# Designing a nanobody against a YlxR family protein

A phenylalanine lies among the charged side chains of a helical patch on the target, a YlxR family protein from Bacillota. With a nearby leucine, it offers a nonpolar foothold bordered by lysines and acidic residues. The binder is a nanobody (VHH) of 120 residues. All structures and outcomes here come from computer modelling and, though plausible, have not been checked by experiment.

Target sequence: MKPRKIPMRKCVVSQQLYPKKELTRIVRQGDGTVAIDPSGRLNGRGAYISLNPELALKAKKSKVFERQLEVSIPDSFYDELFAYLEHKKARSLLGL

Starting nanobody: EVQLVESGGGLVQAGGSLRLSCAASGFTVSSAISYWYRQAPGKEREWVAAIIRSGKTLYADSVKGRFTISRDNSKNTVYLQMNSLKPEDTAVYYCNVVLFGSDGSYNRYWGQGTQVTVSS

This is the structural model for those sequences.
């Protein structure tokens, strides 16, 4: 079987490669705010995280996003990311 | 001791409304991420809505625009306002919270659930 060309990106927390559709993009916007970018269309410097919600907690402790994006990130963003990844993981398990 | 007690379930006709409550004790609801999940017979439990510590809310696509999660910190209670109910919303609804420790750990707690039945 020939491999299909599937866009792969690195999860900055785990350092592992995943298909792009299994990742969530986090972006530093022009005004310095950080946002979850579900469509991948927001302008700015981005980083990717895989579907495991515990990686949001690890990212908060390690500050990997703050270093990668060169910005301070409020605690509320990590809560939002945790809850978002739980939802996205659950939909992935259901094939949605 | 953490406790979650759901109430407000019942039988309602399609198109109707219901408000679920989750009374919490042993912690302050503003310190937790709070969720509503639901489980229909023979199906997997599914995420419905979340309210994070800042008060921001998130919803599953299937309920967006019809359901509203909220909390009242003075009553230490989380709510789910369900409008425009459909037979497919029939399920046991569970309150769930995530509490974070100072060491970066977390614990998840579940209520016992409250039955919601939507008749056609």
């Amino acid at each position: 079987m020939k491999p299909r060309k599937i866009p792969m990106r690195k999860c900055v927390v785990s350092q592992q490669l995943y298909p792009k559709k299994e990742l969530t993009r986090i972006v530093r916007q022009g005004d310095g705010t950080v946002a979850i970018d579900p469509s991948g269309r927001l302008n700015g410097r981005g980083a990717y995280i895989s579907l495991n919600p515990e990686l949001a907690l690890k990212a908060k402790k390690s500050k990997v996003f703050e270093r990668q994006l060169e910005v301070s990130i409020p605690d509320s963003f990590y809560d939002e990311l945790f809850a978002y990844l739980e939802h996205k993981k659950a939909r992935s398990l259901l094939g949605l | 001791e953490v406790q979650l007690v759901e109430s407000g379930g019942g039988l309602v006709q399609a198109g109707g409304s219901l408000r679920l409550s989750c009374a919490a004790s042993g912690f302050t609801v503003s310190s937790a991420i709070s969720y509503w999940y639901r489980q229909a017979p023979g199906k997997e439990r599914e995420w419905v809505a979340a309210i994070i510590r800042s008060g921001k809310t998130l919803y599953a696509d299937s309920v967006k625009g019809r359901f509203t999660i909220s909390r009242d910190n003075s009553k230490n209670t989380v709510y789910l306002q369900m409008n425009s109910l459909k037979p497919e919303d029939t399920a046991v609804y569970y309150c769930n919270v995530v509490l974070f420790g100072s060491d970066g750990s977390y614990n998840r707690y579940w209520g016992q659930g409250t039955q919601v039945t939507v008749s056609s």

Numbering runs sequentially along each chain, not by an antibody scheme. At the start, the binder's CDR3 covers that foothold, target F82 and L57. CDR2 faces target D79 and E80, CDR1 and CDR3 both reach target E86, and framework W47 rests against target H87. Each candidate is compared with the reference, the best design up to that point. Mutations are always in the binder.

## R53→Q and K56→N

R53→Q with K56→N is predicted to be very harmful. In the reference, these CDR2 residues form salt bridges, R53 with target D79 and K56 with target E80. Neutral amides can hydrogen-bond but cannot pair charges, which may explain why the model finds no reliable binding position.

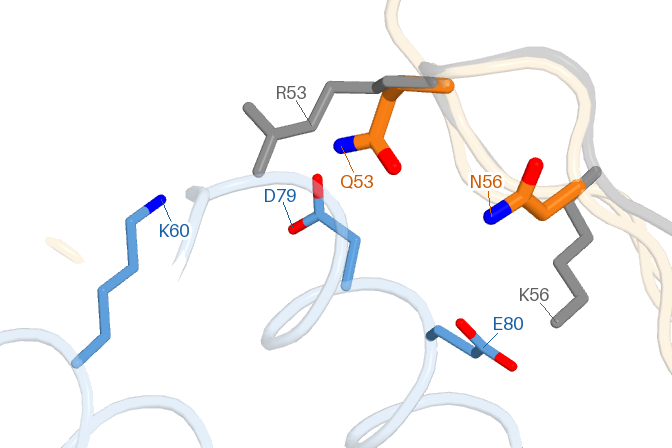
R53→Q and K56→N beside target K60, D79 and E80, with old side chains in gray, new ones in orange and target residues in blue. Throughout, dashed lines are the polar contacts of just the one model drawn; the discussion ignores those that don't recur across predictions.

## I33→V, F100→L and R108→I

With I33→V, F100→L and R108→I, predicted affinity is far lower. CDR1's I33 normally packs against target D79, while in CDR3, F100 covers target L57 and R108 pairs with target E86. The candidate trims the nonpolar side chains and removes the charge all at once, and its placement becomes uncertain.

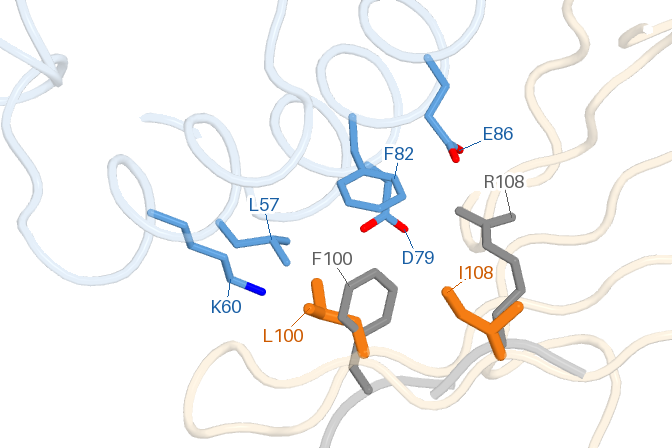
F100→L and R108→I, overlaid on the reference pose, with target L57, K60, D79, F82 and E86.

## A50→P and Y106→F

A50→P and Y106→F are predicted to be harmless, and the reference stays. In CDR3, F106 gives up the tyrosine's hydrogen bond to target E54 but still packs against E54, L57 and F82, suggesting that the hydroxyl is dispensable. In CDR2, P50 sits more closely against target A83, while binder L58 loses its contact there.

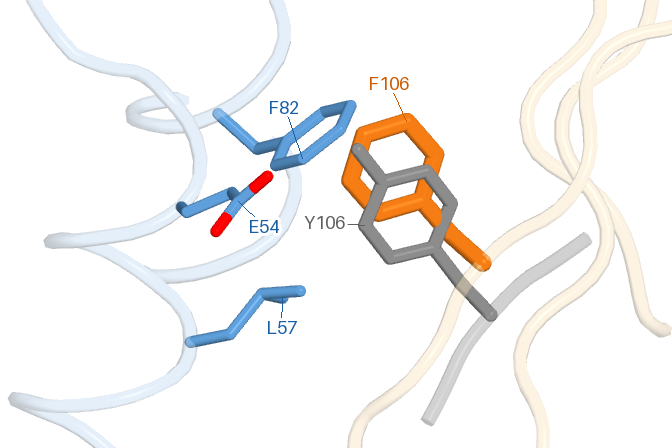
Y106→F with target E54, L57 and F82.

## Y106→V and R108→T

Combining Y106→V and R108→T gives a poorer predicted binder. Valine keeps the contact with target L57 but no longer reaches E54 or F82. Threonine makes no lasting contact where arginine bridged to target E86. Both replacements appear too short for the gaps they inherit.

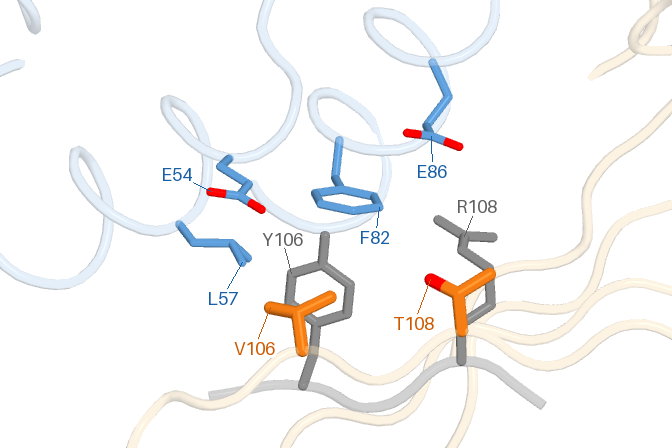
Y106→V and R108→T with target E54, L57, F82 and E86.

## I33→V, Y35→S and R53→K

I33→V, Y35→S and R53→K together are predicted to be severely damaging. No dependable complex emerges. Serine is probably too short to replace the hydrogen bond and packing that CDR1's Y35 makes with target E86. Lysine keeps the charge facing target D79 but lacks arginine's broad hydrogen-bonding group, and valine offers D79 less surface. Any of these could contribute.

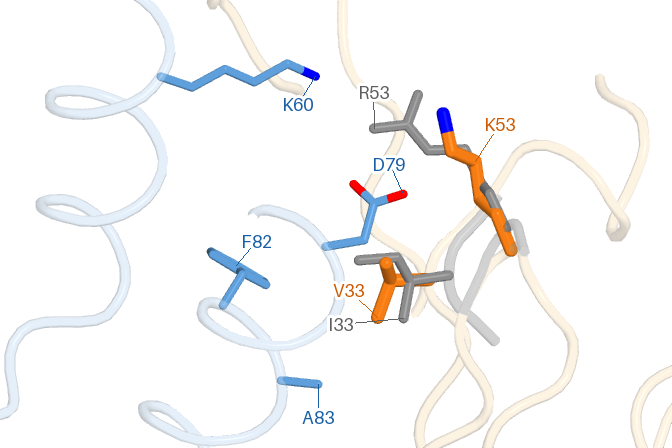
R53→K and I33→V with target K60, D79, F82 and A83.

## F100→Q and Y106→L

For F100→Q with Y106→L, predicted affinity falls sharply. Both original rings lie against target L57, and Y106 also covers F82. A polar amide and a smaller aliphatic side chain may leave this nonpolar patch poorly covered, although the modelled pose is too uncertain to show it.

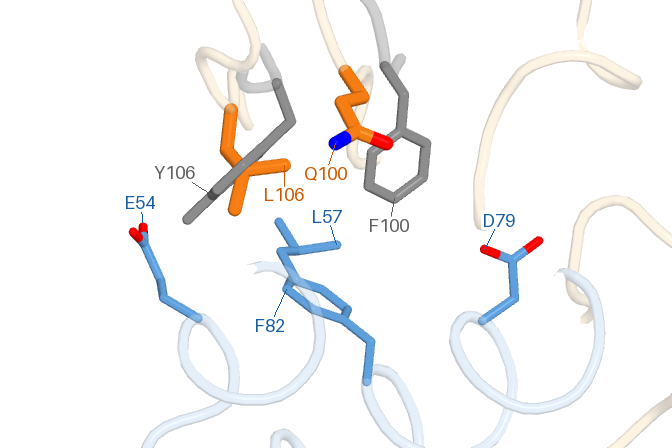
Y106→L and F100→Q with target E54, L57, D79 and F82.

## I33→F, A50→S and G104→E

I33→F, A50→S and G104→E are predicted to be tolerated, with no clear gain, so none is kept. F33 touches target F82 as well as D79, while S50 loses a faint contact with A83. In CDR3, E104 packs against target K60 and K61 and forms a salt bridge with K60. Elsewhere, binder D61 pairs with target R91, and binder F100 gains contact with F82 as V98 loses it. New contacts do not necessarily add up to a better design.

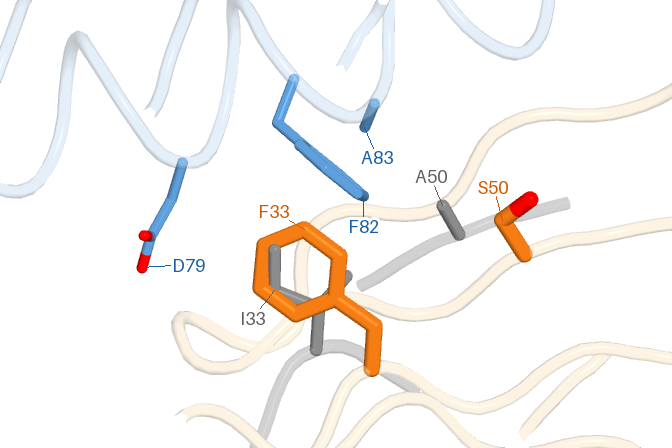
I33→F and A50→S with target D79, F82 and A83.

## D103→S and G104→L

D103→S with G104→L is predicted to be helpful, and the candidate becomes the reference. G104 only grazed target L57, whereas leucine packs against L57, K58 and K61. Lysines have long hydrocarbon stems, so a nonpolar partner can suit them. S103 hydrogen-bonds to K61 where aspartate had no lasting contact, and binder F100 now also meets target F82.

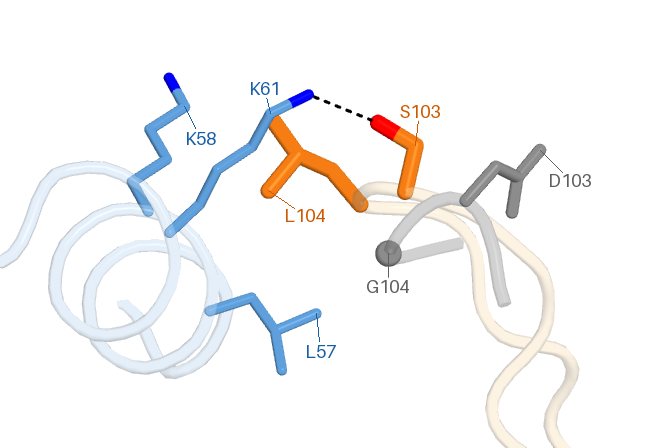
G104→L and D103→S with target L57, K58 and K61.

## S31→D, L104→G and N107→D

S31→D, L104→G and N107→D make a poorer predicted binder. Neither position 31 in CDR1 nor 107 in CDR3 holds a contact with the target, before or after. Glycine at 104 gives up the packing against target L57, K58 and K61, and binder S103 loses its hydrogen bond to K61. The missing leucine is the likeliest cause, though the added negative charges may also matter.

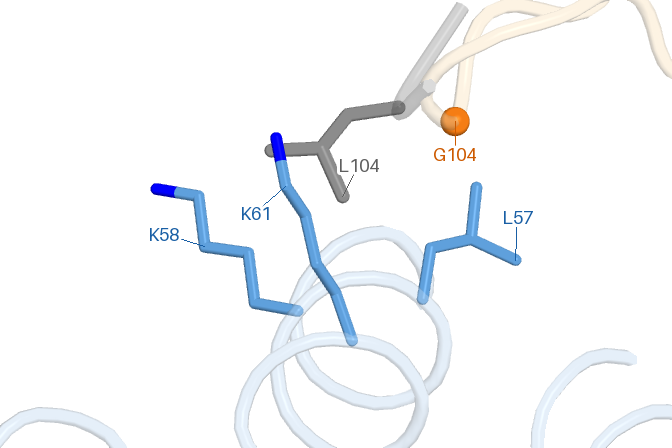
L104→G with target L57, K58 and K61.

## A50→D, L58→F and Y106→I

With A50→D, L58→F and Y106→I, predicted affinity is higher, and all are carried forward. I106 loses the hydrogen bond to target E54 but packs against E54, L57 and F82, so this position does not require a ring. In CDR2, F58 keeps contact with target E80 but not A83, and D50 only brushes A83 and H87. Binder R53 adds packing against target D79, while S103 loses its bond to K61 and L104 its contact with K58. These mixed changes do not clearly explain the gain.

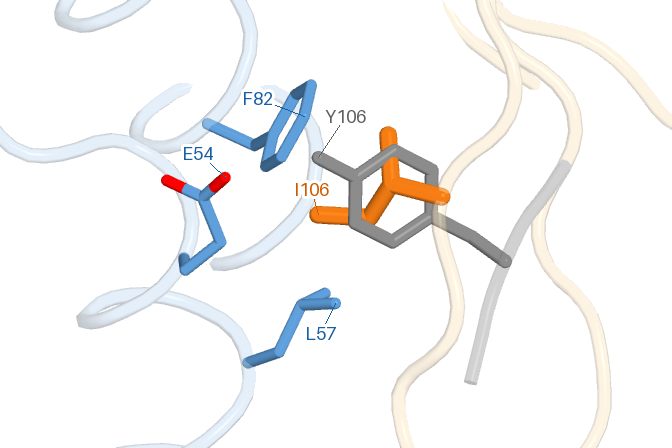
Y106→I with target E54, L57 and F82.

## V98→T, G101→L and S103→D

V98→T, G101→L and S103→D, all in CDR3, are predicted to be advantageous and enter the reference. T98 packs against target F82 as valine did, and L101 makes no sustained contact. D103 now forms a salt bridge with target K61, which it lacked in the starting design; the neighbouring L104 may help position the loop. L104 also regains target K58, while binder K56 loses its bridge to E80 and F100 its contact with F82. The new charge pair is a plausible, unisolated source of the gain.

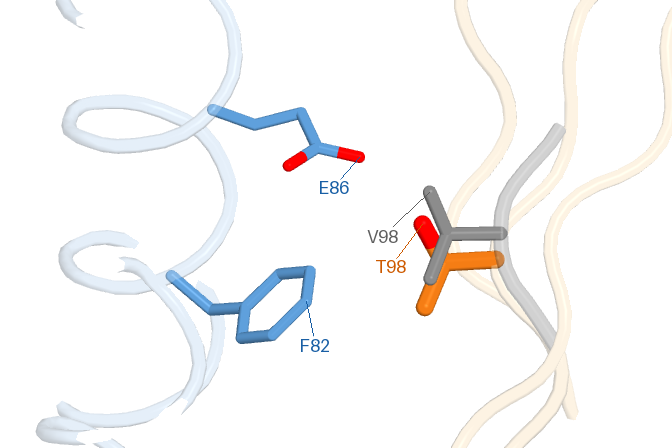
V98→T with target F82 and E86.

## T98→V and L104→G

Reverting with T98→V and L104→G is predicted to be strongly harmful. Position 98 stays against target F82, but glycine again leaves only a glancing contact with L57 in place of packing across L57, K58 and K61. Binder R108, which in this reference pairs with target E54 as well as E86, loses the E54 bridge and its packing on E86. This repeated loss on removing L104 strengthens the case for leucine.

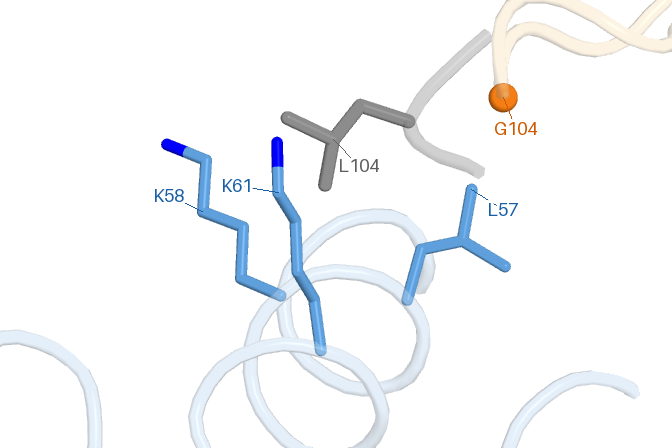
L104→G beside target L57, K58 and K61.

## I33→N, T98→A and D103→L

The candidate with I33→N, T98→A and D103→L is a much poorer predicted binder. In the reference, I33 and T98 both touch target F82, and D103 pairs with target K61. Making I33 polar and T98 smaller probably weakens the cover over F82, and leucine cannot form the salt bridge. The model cannot place this binder with confidence.

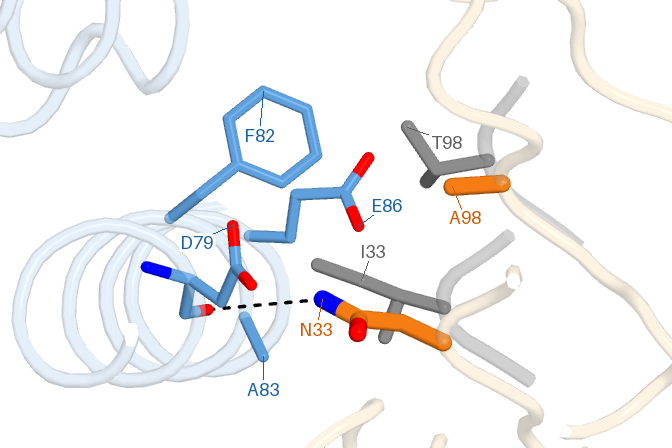
I33→N and T98→A with target D79, F82, A83 and E86.

## I52→R, R53→F and S105→F

I52→R, R53→F and S105→F lower predicted affinity greatly. No trustworthy pose remains. CDR2's I52 fits against target S76, D79 and E80, where arginine may be too bulky despite its complementary charge. Phenylalanine at 53 cannot pair with D79, and CDR3's S105, which only skims target L57, also becomes a large ring. Moving the positive charge along by one residue does not rescue this combination.

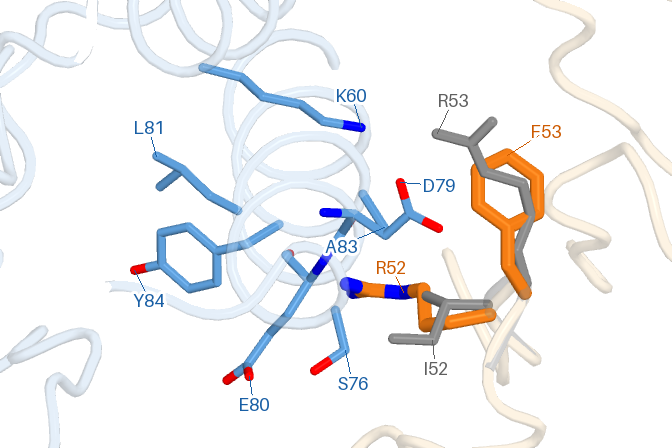
I52→R and R53→F, overlaid on the reference pose, with target K60, S76, D79, E80, L81, A83 and Y84.

## D50→G, K56→L and F100→Y

D50→G, K56→L and F100→Y are predicted to be highly damaging. D50 and K56 touch the target only lightly in the reference, while F100 packs against target L57. Tyrosine's hydroxyl might fit poorly there, or glycine might loosen CDR2, but without a credible pose the cause stays open.

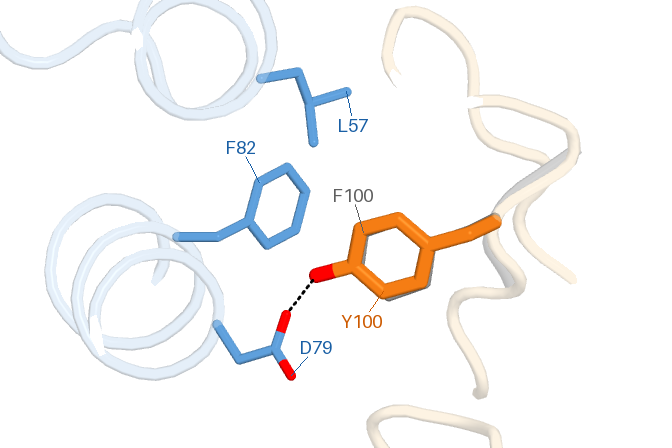
F100→Y with target L57, D79 and F82.

## Y35→N and R108→G

After Y35→N and R108→G, predicted affinity is much lower. Y35 packs against target A83 and E86, and R108 forms salt bridges with target E54 and E86. The short replacements remove the binder's main partners for E86, a likely reason that the model no longer settles on a complex.

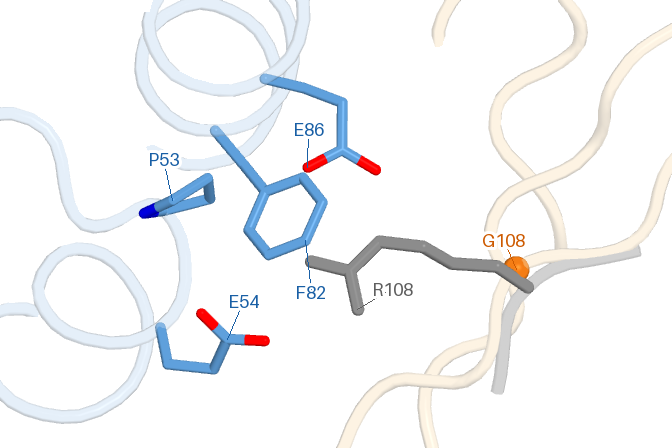
R108→G, overlaid on the reference pose, with target P53, E54, F82 and E86.

## D50→W, I106→Y and R108→Y

D50→W, I106→Y and R108→Y are predicted to be very harmful. Yet the rings do find partners: W50 packs against target A83, Y84 and H87, Y106 against E54, L57 and F82, and Y108 against F82 and E86, with a hydrogen bond to E86. The arginine's salt bridges disappear, however, and binder Y35 loses its packing on A83 and E86. Added aromatic surface apparently cannot make up for these losses.

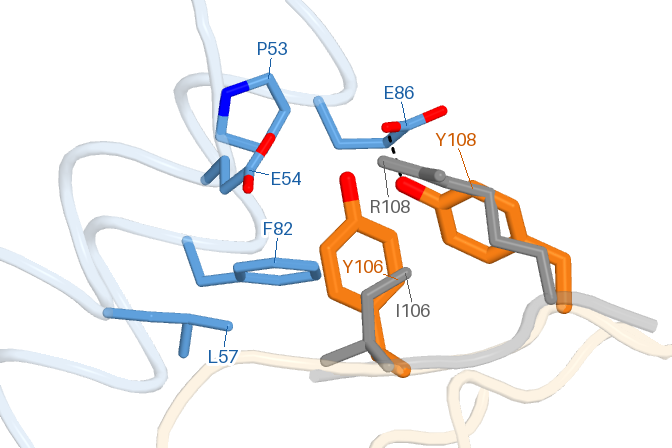
R108→Y and I106→Y with target P53, E54, L57, F82 and E86.

## D50→E and R53→A

D50→E with R53→A yields a far poorer predicted binder. Its position on the target is unresolved. Glutamate lengthens a side chain at the edge of target A83 and H87, while alanine removes the salt bridge and side-chain packing with D79. R53 sits near the like-charged target K60, but any relief from that repulsion seems outweighed.

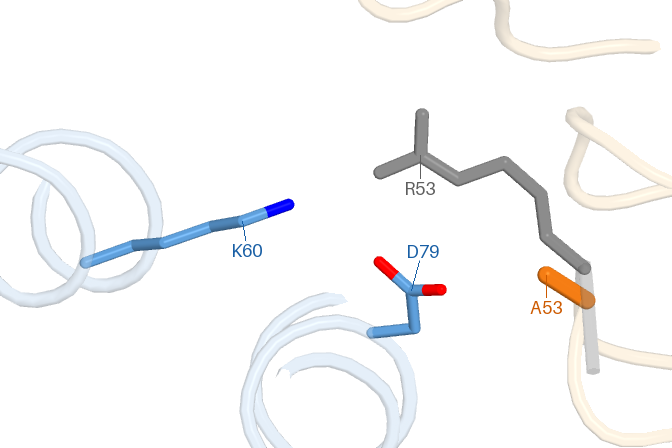
R53→A with target K60 and D79.

## I52→H and D103→N

I52→H and D103→N are predicted to be damaging. H52 keeps target D79 and E80 but trades S76 for A83, and its neighbour R53 loses its backbone hydrogen bond and packing with D79. Asparagine at 103 gives up the salt bridge to target K61 and only brushes L57. Both a disturbed CDR2 fit and the missing charge could contribute.

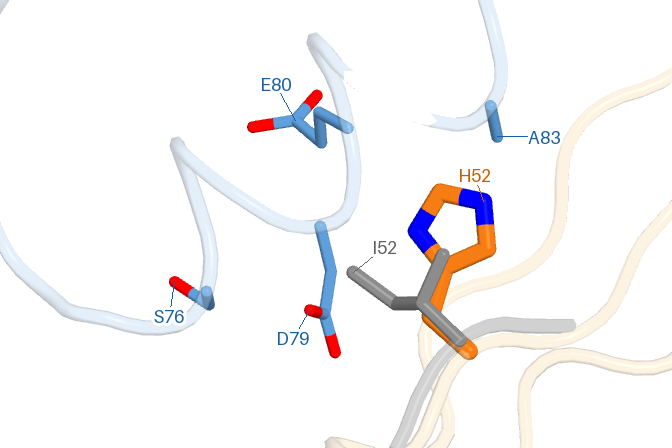
I52→H with target S76, D79, E80 and A83.

## The resulting design

The best design overall is the reference formed by V98→T, G101→L and S103→D. It is a far better predicted binder than the start, with a confidently modelled interface. Its net mutations are A50→D, L58→F, V98→T, G101→L, G104→L and Y106→I; position 103 has returned to aspartate.

Final nanobody: EVQLVESGGGLVQAGGSLRLSCAASGFTVSSAISYWYRQAPGKEREWVADIIRSGKTFYADSVKGRFTISRDNSKNTVYLQMNSLKPEDTAVYYCNVTLFLSDLSINRYWGQGTQVTVSS

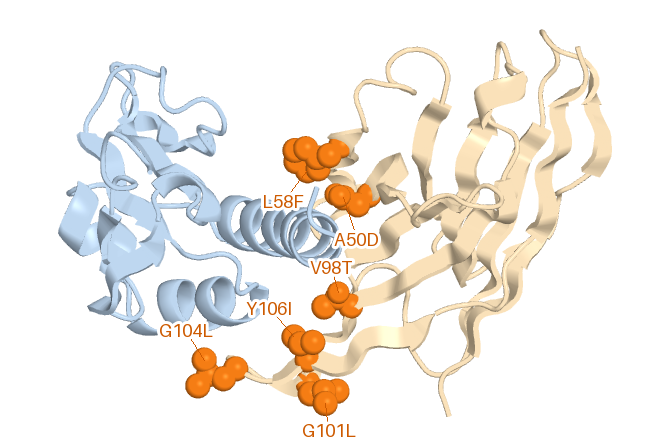
The whole final complex, with the target in pale blue, the binder in pale orange and side chains that differ from the start as orange spheres.

## What this target wants from a binder

The predictions favor close, mostly nonpolar cover over target L57 and F82, supplied by binder I33, T98, F100 and I106. Position 106 accommodates tyrosine, phenylalanine or isoleucine, though candidates with valine or leucine fare poorly. Leucine at 104 extends the cover onto target K58 and K61.

Around this patch, the models favor complementary charges: binder R53 for target D79, R108 for E54 and E86, and D103 for K61. Every candidate replacing either arginine is a poorer predicted binder. Binder Y35 supplies a ring against target A83 and E86, and I52 a compact branched side chain against S76, D79 and E80. Framework Y37 and W47 meet target H87, and E44 meets L94, but these positions are not varied.

The predictions argue against replacing the arginines, shortening Y35, exchanging F100, putting glycine at 104, or adding bulk at the expense of existing salt bridges. Since every candidate combines mutations, each single-position preference remains an inference.